# Mutating an antibody Fv against the endoribonuclease Nob1

The surface this antibody covers on Nob1, an endoribonuclease from Methanothermobacter, is a pair of short helical stretches joined by a loop. A phenylalanine and two methionines give it an oily patch, bordered by glutamates, an arginine and exposed backbone.

The target sequence: MHIDNVVFMKKVLDASAFINGYVPEGRENYTVRSVTEEIRDFRSMMILEDALREGRLKITEPDPESMKVVEDAISESGDIMRLSPTDMEVIGLAVSLRGKDDVTVITDDYTIQNTLKILGIGFRSVLTSGIRDTYSWRRVCTGCRRVYPLDYEFEECEICGSRIVRKRHRN

The starting Fv: VH: QVQLVQSGPEVKKPGTSMKISCKASGFVELISMYQWVRQARGQRLEWIGWIHRLFGSTNYAQKFQERVTITRDMSTSTAYMELSSLRSEDTAVYYCAAMILRLLAMPYWGQGTLVTVSS VL: DIQMTQSPSSLSASVGDRVTITCRASQSISSYLNWYQQKPGRAPKLLIYAASRLHSGVPSRFSGSGSGTDFTLTISSLQPEDFATYYCQQAYTSRLTFGQGTKLEIK

Co-folded model of the target and the binder:
């Protein structure tokens, strides 16, 4: 059994992720209501509707403590003048969801990305990272399901000896 | 499978506002967005705007951008369209329609609401 | 915004005739084109979506074709209940536009 090998990465999506063609896969995709209110093109709306109906995307709000963390982090830098209220909610949601599990924000917005760097939160760009087909890749043991870095140099799992394969994983 | 019932006819004076309701019943979960379309006597169908049922986002035709507000109430499955600064040219039948994004089309229409703007 | 131009503006035909109505978009709209039928005093009724797909309950004498900028609605054998106004409508962008309509009258 491979239960202890599974690492779940939580993905927080801003409006640019949907507009630029990111399609949520898996069960750990999150956004805020104010992002959904900004989506006006039919194709992004279809992606959102499908993801919500299939349980792949959850609309979740950041807690007040997480929002204060965001406000404090940007008050000294002057970046608060360039972040919209929706942007701060996206970042705040990422703060509230981080903990034992890794969190990644999917965004092409440089102002959001810069704030995430300050907070030590990972992010991925849709347009520049080549994830337009809405997939990320990871290496997974076929036997025990342990996740390995993409640059792991061996083809066999160090725990069970089964083959490690590159597997498509939707953020 | 979805029915849309609109509020009744209205007679308005120029310069005032009107607000039409559109109540959905049946399998309302099929509705992606509420569309609003009007038609003056003998004229073409004219798109006004939409609101997404779940997301609350809106889009309006440029002609109406400064005067129209479309809202919805999820708890009553009702959409609303308000048009301000009415003029005689706004006399028309106003329709709501339910768009289903998988079809990118409007299979369900309300019965229409006649709004007459006269002094 | 995308302009939709229908041709002809009106048409007279007899029961049993084959009728063709055209719709042209000012730019490519792929296959995101719908056809509606409207009788006087009534709301429009969806006939065809995605250029060629027949909506549920619509008689098979109705068909649609085309992609890009040029689209056609065909009624293969006109029936008395088909006298109405027909509208095309693009859904390529989320800012919808309708054609001006084609009124189909009995000859």
């Amino acid at each position: 059994m491979h239960i202890d090998n599974v690492v779940f990465m939580k993905k927080v999506l801003d409006a640019s992720a949907f507009i630029n063609g990111y399609v949520p896969e898996g069960r750990e995709n999150y956004t805020v209501r104010s992002v959904t209110e900004e989506i006006r093109d039919f194709r992004s709306m279809m992606i959102l509707e499908d993801a919500l109906r299939e349980g792949r995307l959850k609309i979740t709000e950041p807690d007040p403590e997480s929002m204060k963390v965001v406000e404090d982090a940007i008050s000294e830098s002057g970046d608060i003048m360039r972040l919209s209220p929706t942007d701060m909610e996206v970042i705040g949601l990422a703060v509230s969801l981080r903990g034992k599990d890794d969190v990644t924000v999917i965004t092409d917005d440089y102002t959001i990305q810069n704030t995430l760097k300050i907070l030590g939160i990972g992010f991925r760009s849709v347009l520049t990272s080549g994830i337009r087909d809405t997939y990320s890749w990871r290496r997974v043991c076929t036997g025990c399901r342990r996740v390995y870095p993409l640059d792991y140099e061996f083809e066999e799992c160090e725990i069970c000896g089964s083959r490690i394969v590159r597997k498509r994983h939707r953020n | 499978q979805v029915q849309l019932v609109q509020s009744g006819p209205e007679v308005k004076k120029p310069g005032t506002s009107m607000k039409i309701s559109c109540k959905a019943s049946g399998f309302v979960e099929l509705i992606s967005m509420y569309q609003w379309v009007r038609q003056a006597r003998g004229q073409r169908l004219e798109w006004i705007g939409w609101i997404h049922r779940l997301f609350g986002s809106t889009n309006y035709a440029q002609k109406f951008q400064e005067r129209v507000t479309i809202t919805r109430d999820m708890s009553t499955s009702t959409a609303y369209m308000e048009l301000s600064s009415l003029r005689s040219e706004d006399t028309a039948v106003y329709y709501c329609a339910a768009m289903i994004l998988r079809l990118l089309a409007m299979p369900y229409w309300g019965q229409g609401t006649l709004v007459t703007v006269s002094s | 915004d995308i302009q939709m131009t229908q041709s002809p503006s009106s048409l007279s035909a007899s029961v049993g005739d084959r009728v063709t109505i055209t719709c042209r978009a000012s730019q490519s709209i792929s296959s995101y084109l719908n056809w509606y039928q409207q009788k006087p005093g009534r709301a429009p009724k969806l006939l065809i979506y995605a250029a060629s797909r027949l909506h549920s309950g619509v008689p098979s004498r109705f068909s649609g074709s085309g992609s890009g900028t040029d689209f056609t609605l065909t009624i293969s054998s006109l029936q008395p209940e088909d006298f109405a106004t027909y509208y095309c409508q693009q859904a390529y962008t989320s800012r919808l536009t309708f054609g001006q309509g084609t009124k189909l009258e009995i000859k």

Every structure and outcome here comes from computation, with no affinity measured. Numbering runs sequentially along each chain rather than following an antibody scheme. Binder residues carry a VH or VL label, and unlabelled residues belong to the target.

Each variant is built on and compared with the reference, the best design so far. At first, that is the starting Fv.

## VH S32→A, H52→N, L101→H and VL Y32→R

VH S32 and VH H52 hydrogen-bond to E49, with the histidine also lying against M45. VH L101 covers F42, M45 and M46, while VL Y32 has no stable contact.

The variant underperforms badly in silico, and no reliable pose emerges. Changing the partners of E49 while putting a polar ring on the oily patch could be responsible, but the effects cannot be separated.

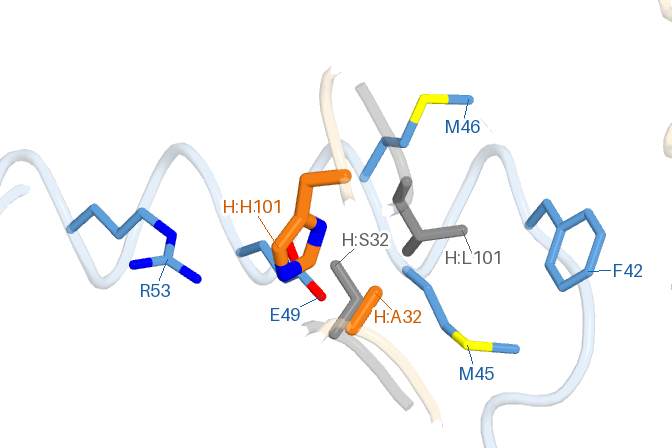
VH L101→H and S32→A overlaid on the reference pose near F42, M45, M46 and E49, with old side chains gray, new ones orange and target residues blue. Throughout, dashed lines are the polar contacts of just the one model drawn; only those that persist from model to model count as bonds in the text.

## VH R102→T and VL Y32→F, Y92→V, S94→G

VH R102 forms a salt bridge with D50. VL S94, in CDR-L3, hydrogen-bonds to the R40 backbone and rests against F42. Neither tyrosine consistently touches the target.

This combination underperforms the reference. VH T102 only grazes M46, and VL G94 only brushes R40 and F42. The missing salt bridge and hydrogen bond probably outweigh a new contact between VH W50 and F42.

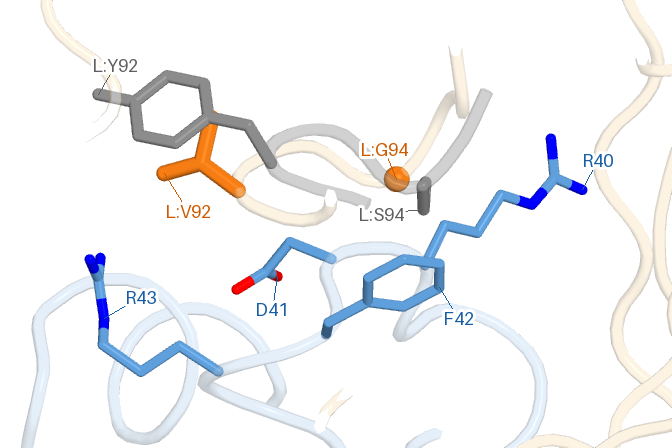
VL S94→G and Y92→V beside R40, D41, F42 and R43.

## VH S32→H and L101→F

Larger rings replace the serine bonded to E49 and the CDR-H3 leucine on the oily patch.

The result underperforms in silico, and the Fv docks differently. VH H32 now bonds to the M81 backbone, while VH F101 sits against R82, L83 and S84. One or both rings may be too bulky for the original site.

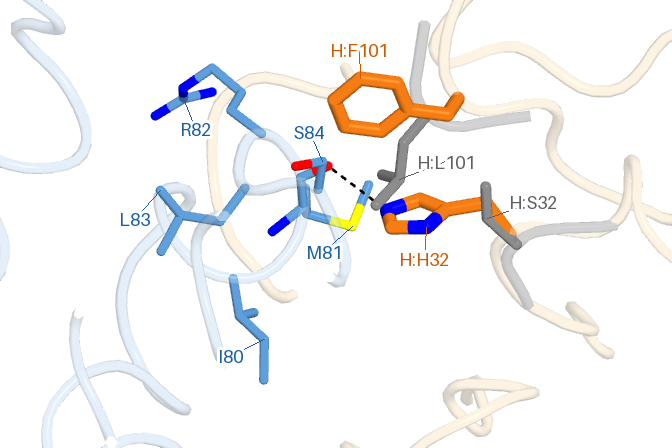
VH L101→F and S32→H near M81, R82, L83 and S84, with the old binder overlaid on the new pose.

## VH L30→H and S57→H

VH L30 has no regular partner. VH S57, in CDR-H2, touches E37 and hydrogen-bonds to the I39 backbone.

The prediction is essentially unchanged, so the reference stays. VH H57 keeps the serine's interactions, suggesting room for a larger polar residue, and VH H30 remains unengaged. Nearby packing shuffles, with VH W50 trading R40 for F42 and some contact with M45 lost.

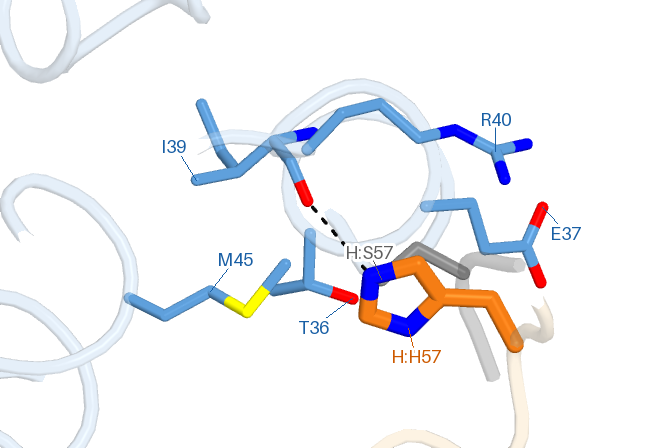
VH S57→H beside E37, I39 and R40.

## VH S32→N, H52→Y, T58→I and M99→R

Besides the serine and histidine that hold E49, this set changes VH T58, whose backbone bonds to R40, and VH M99, which meets F42.

It underperforms by a wide margin, with no trustworthy pose. Burying arginine's charge beside F42 could be costly, as could disturbing the bonds to E49.

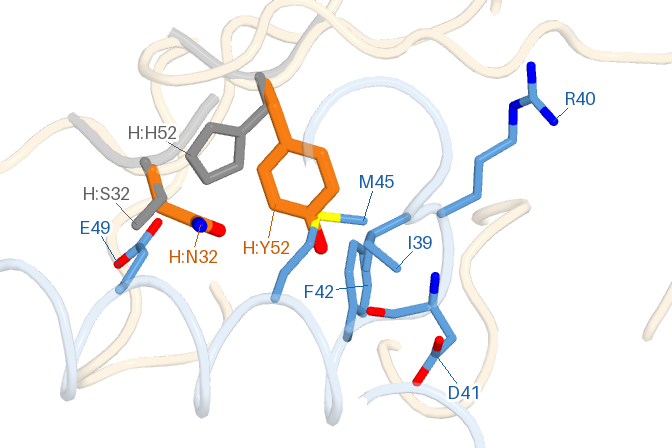
VH H52→Y and S32→N overlaid on the reference pose near F42, M45 and E49.

## VH S32→D and L104→I

VH S32 bonds to E49, and VH L104 lies against F42 and M46.

In silico the pair falls far below the reference, and its placement is uncertain. Aspartate would put a negative charge next to a glutamate, making repulsion plausible, although isoleucine's different branching may contribute.

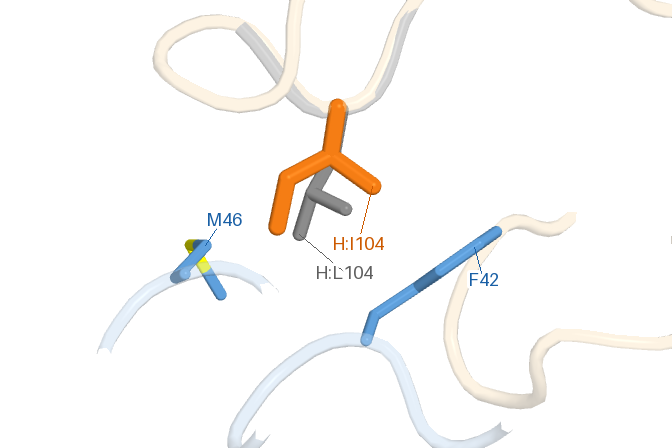
VH L104→I overlaid on the reference pose beside F42 and M46.

## VH L30→W and W50→L

VH L30 makes no lasting contact, whereas the broad ring of VH W50 rests on R40 and M45.

The variant strongly underperforms. VH L50 loses touch with the target, and VH W30 merely skims E155. The pose shifts, breaking the bonds from CDR-H2 to the I39 backbone and R40. Leucine is probably too small to fill the tryptophan's space.

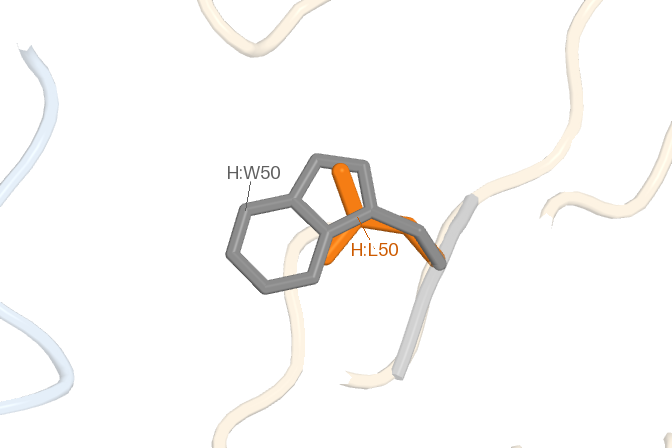
VH W50→L with the old binder overlaid on the new pose and no target residue close enough to draw.

## VH M99→V

This single mutation shortens a CDR-H3 side chain that touches F42.

The computed penalty is large. VH V99 has no stable contact, and the Fv slips, losing the bond to the I39 backbone while VH R102 pairs with E155. Valine is hydrophobic too, so the likely problem is its shorter reach or its branch close to the backbone.

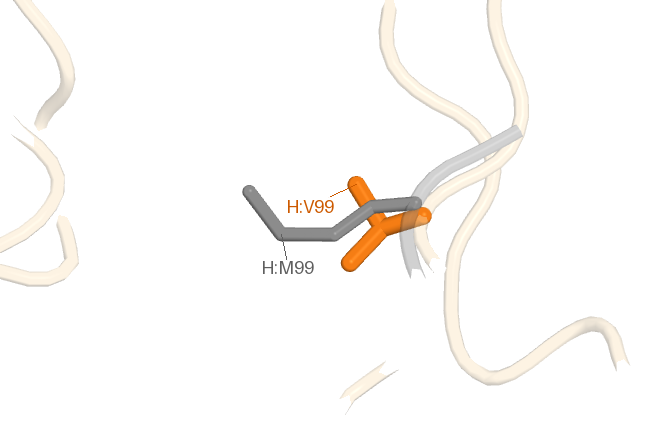
VH M99→V with the old binder overlaid on the new pose and no target residue within drawing range.

## VH S57→A and VL R95→L

Alanine removes the hydroxyl from VH S57, which touches E37 and bonds to the I39 backbone. VL R95 has no steady partner.

This variant outperforms in silico and becomes the reference, carrying both mutations forward. VH A57 still touches E37 but gives up the hydrogen bond, VL L95 stays out of contact, and VH N59 settles against R40. These contacts do not clearly explain the gain or show which mutation supplies it.

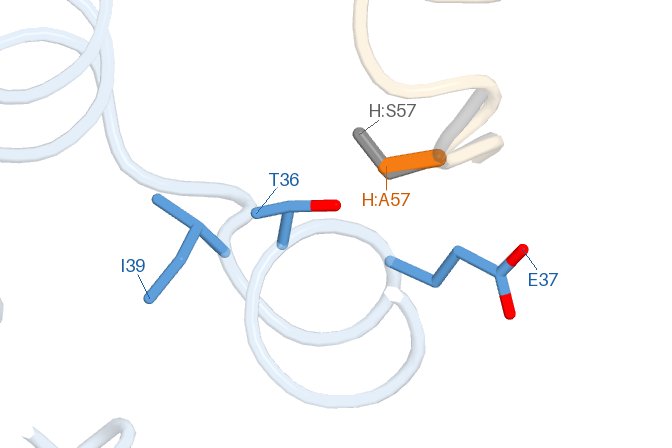
VH S57→A near T36, E37 and I39, with the old binder overlaid on the new pose.

## VH T58→E and L101→I

VH T58 bonds to R40 through its backbone, and VH L101 spans F42, M45 and M46.

The variant roughly ties with the reference and is set aside. VH E58 retains the bond, as one might expect when the side chain is not involved. VH I101 keeps the methionines but loses F42, perhaps offset by a new bond from the VL Y92 backbone to R43.

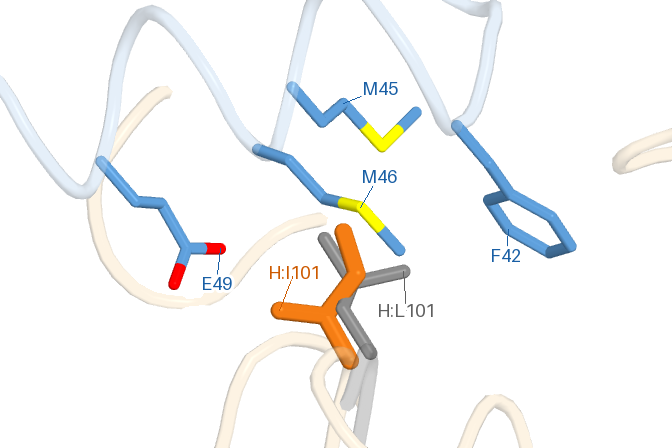
VH L101→I beside F42, M45, M46 and E49.

## VH I100→L

VH I100 sits between two contacting CDR-H3 residues without consistently touching Nob1 itself.

The swap makes no appreciable difference in silico and is not kept. Leucine is equally unengaged, which probably explains the tolerance.

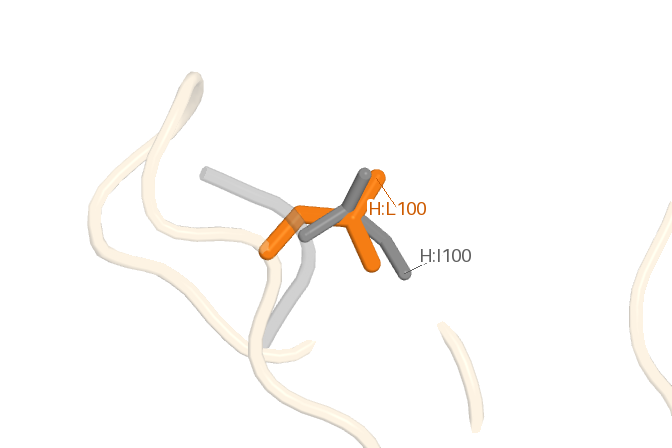
VH I100→L, with no target residue near enough to show.

## VH S32→K and VL T93→L, S94→N, L95→Y

VH S32 bonds to E49. In CDR-L3, VL T93 grazes F42, VL S94 touches F42 and bonds to the R40 backbone, and VL L95 has no regular contact.

Together these mutations underperform severely, leaving no dependable pose. Lysine could in principle pair with E49, but its length or the bulkier CDR-L3 may prevent a fit.

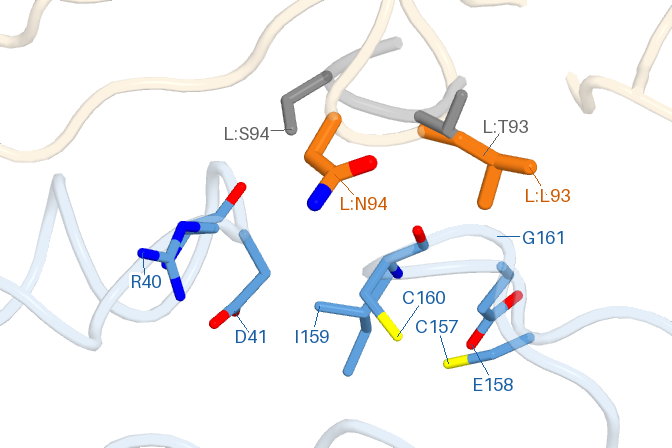
VL S94→N and T93→L overlaid on the reference pose near R40, D41 and the C157–G161 stretch.

## VH M33→L

VH M33, in CDR-H1, nestles against F42 and M45.

Leucine outperforms methionine here, and this variant takes over as the reference. The contacts do not explain why, since VH L33 touches the same residues. Its less flexible side chain may fit more snugly or give up less freedom on binding.

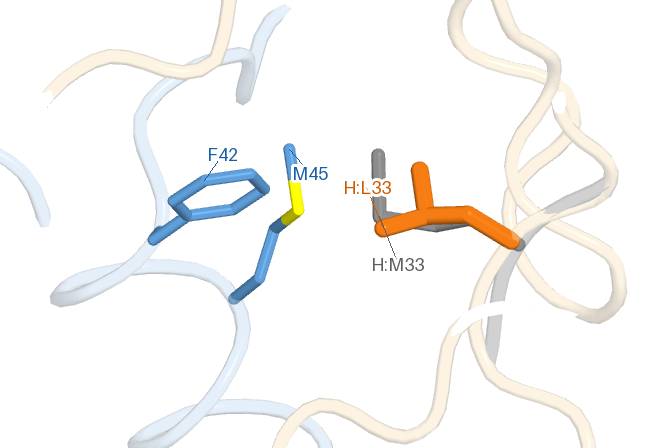
VH M33→L beside F42 and M45, with the old binder overlaid on the new pose.

## VH F55→L, G56→N, A57→S and M99→L

In the reference, VH F55 lies across T36, L48, E49 and L52. VH G56 has no stable contact, VH A57 touches E37, and VH M99 meets F42.

The set outperforms in silico, and all its mutations enter the reference. VH L55 packs against T36, I39, M45 and L48, and its backbone bonds to T36. VH N56 hydrogen-bonds to E37, the restored VH S57 regains the I39 backbone, and the VH L54 backbone bonds to R33.

VH L99 still reaches F42, unlike the earlier valine, although VH L33 and VL L96 lose that contact. A better-seated CDR-H2 is the likely benefit, but no single mutation can claim it.

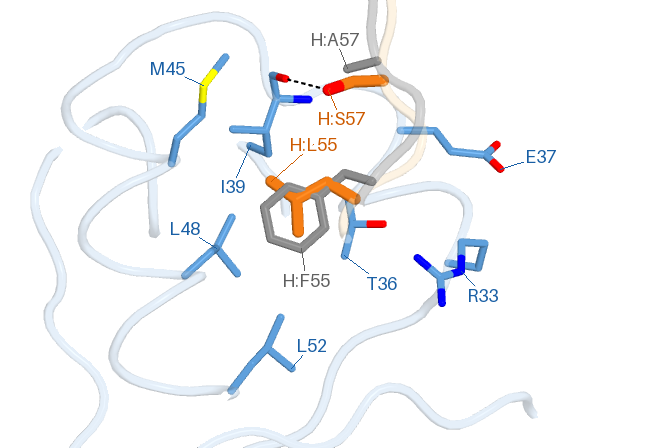
VH F55→L and A57→S among T36, E37, I39, M45 and L48.

## VH H52→Y

VH H52 rests on M45 and E49 and hydrogen-bonds to the glutamate. This time it changes alone.

Tyrosine underperforms dramatically. It keeps the packing but loses the hydrogen bond, and CDR-H2 also loses its backbone bonds to R33 and T36. VH R53 ends up near the target's own R53, bringing like charges together. The longer ring probably misplaces its polar group and pushes the loop out of position.

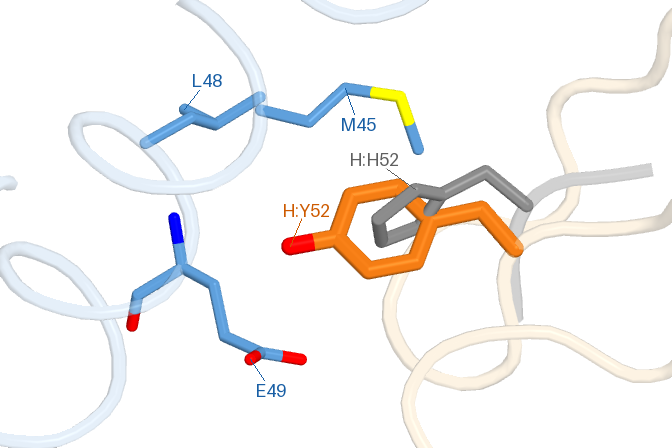
VH H52→Y beside M45, L48 and E49.

## VH L101→W and L103→W

VH L101 now touches F42, M45, M46 and E49, while VH L103 only brushes D151.

With both tryptophans, the Fv underperforms in silico. VH W101 retains only M46 and E49, VH W103 finds no stable partner, and VH L104 loses M46 as the pose shifts. As with phenylalanine earlier, a large ring at VH 101 seems to fit poorly, though neither is tested alone.

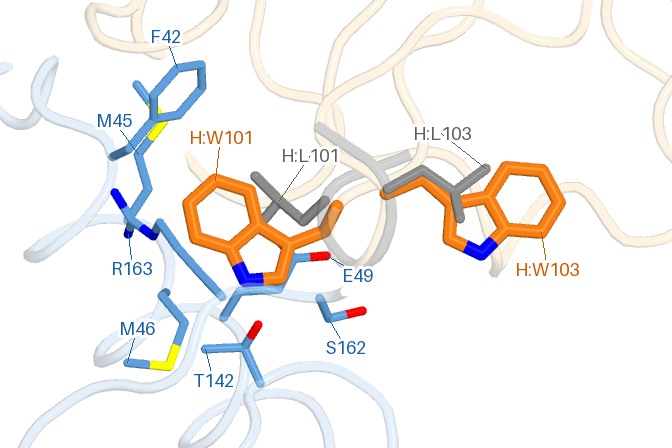
VH L101→W and L103→W near F42, M45, M46 and E49, with the old binder overlaid on the new pose.

## VH N56→G, S57→P, L103→E and VL R53→K

VH N56 bonds to E37, and VH S57 to the I39 backbone. VH L103 grazes D151, with which VL R53 forms a salt bridge.

This variant lands far behind the reference. VH P57 touches E37 but cannot donate a hydrogen bond, and the other new residues make no steady contact. The backbone bonds to R33 and T36 also disappear. Both the loosened CDR-H2 and the lost salt bridge may contribute.

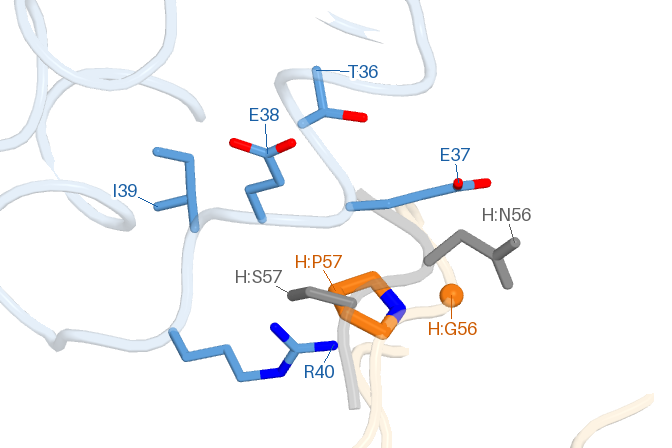
VH S57→P and N56→G beside T36, E37, I39 and R40.

## What Nob1 wants from a binder

The best design carries VH M33→L, F55→L, G56→N and M99→L, plus VL R95→L, with VH 57 back to serine. It far outperforms the starting Fv in silico, and its predicted interface is confident.

Its sequence: VH: QVQLVQSGPEVKKPGTSMKISCKASGFVELISLYQWVRQARGQRLEWIGWIHRLLNSTNYAQKFQERVTITRDMSTSTAYMELSSLRSEDTAVYYCAALILRLLAMPYWGQGTLVTVSS VL: DIQMTQSPSSLSASVGDRVTITCRASQSISSYLNWYQQKPGRAPKLLIYAASRLHSGVPSRFSGSGSGTDFTLTISSLQPEDFATYYCQQAYTSLLTFGQGTKLEIK

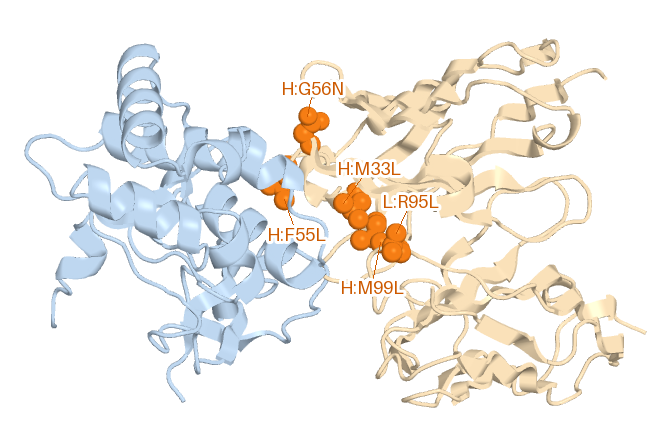
The final complex, with the target pale blue, the binder pale orange and side chains that differ from the start as orange spheres.

The predictions favor medium-sized aliphatic side chains over F42, M45 and M46, supplied by leucines at VH 33, 55, 99, 101 and 104. Tryptophan at VH 50 appears to be the useful exception, spanning R40 and M45.

Around that patch, they favor well-placed hydrogen bonds. VH H52 and S32 hold E49, with the histidine's value tested directly and the serine's only in combinations. VH N56 meets E37, VL S94 meets the R40 backbone, and the CDR-H2 backbone engages R33, T36 and R40. VH 57 is more forgiving, accepting serine, alanine or histidine in the combinations tried.

The clearest things to avoid are valine at VH 99 and tyrosine at VH 52. On less direct evidence, the models also disfavor large rings at VH 101, shrinking VH W50, proline at VH 57, and replacing the serines at VH 32 and VL 94.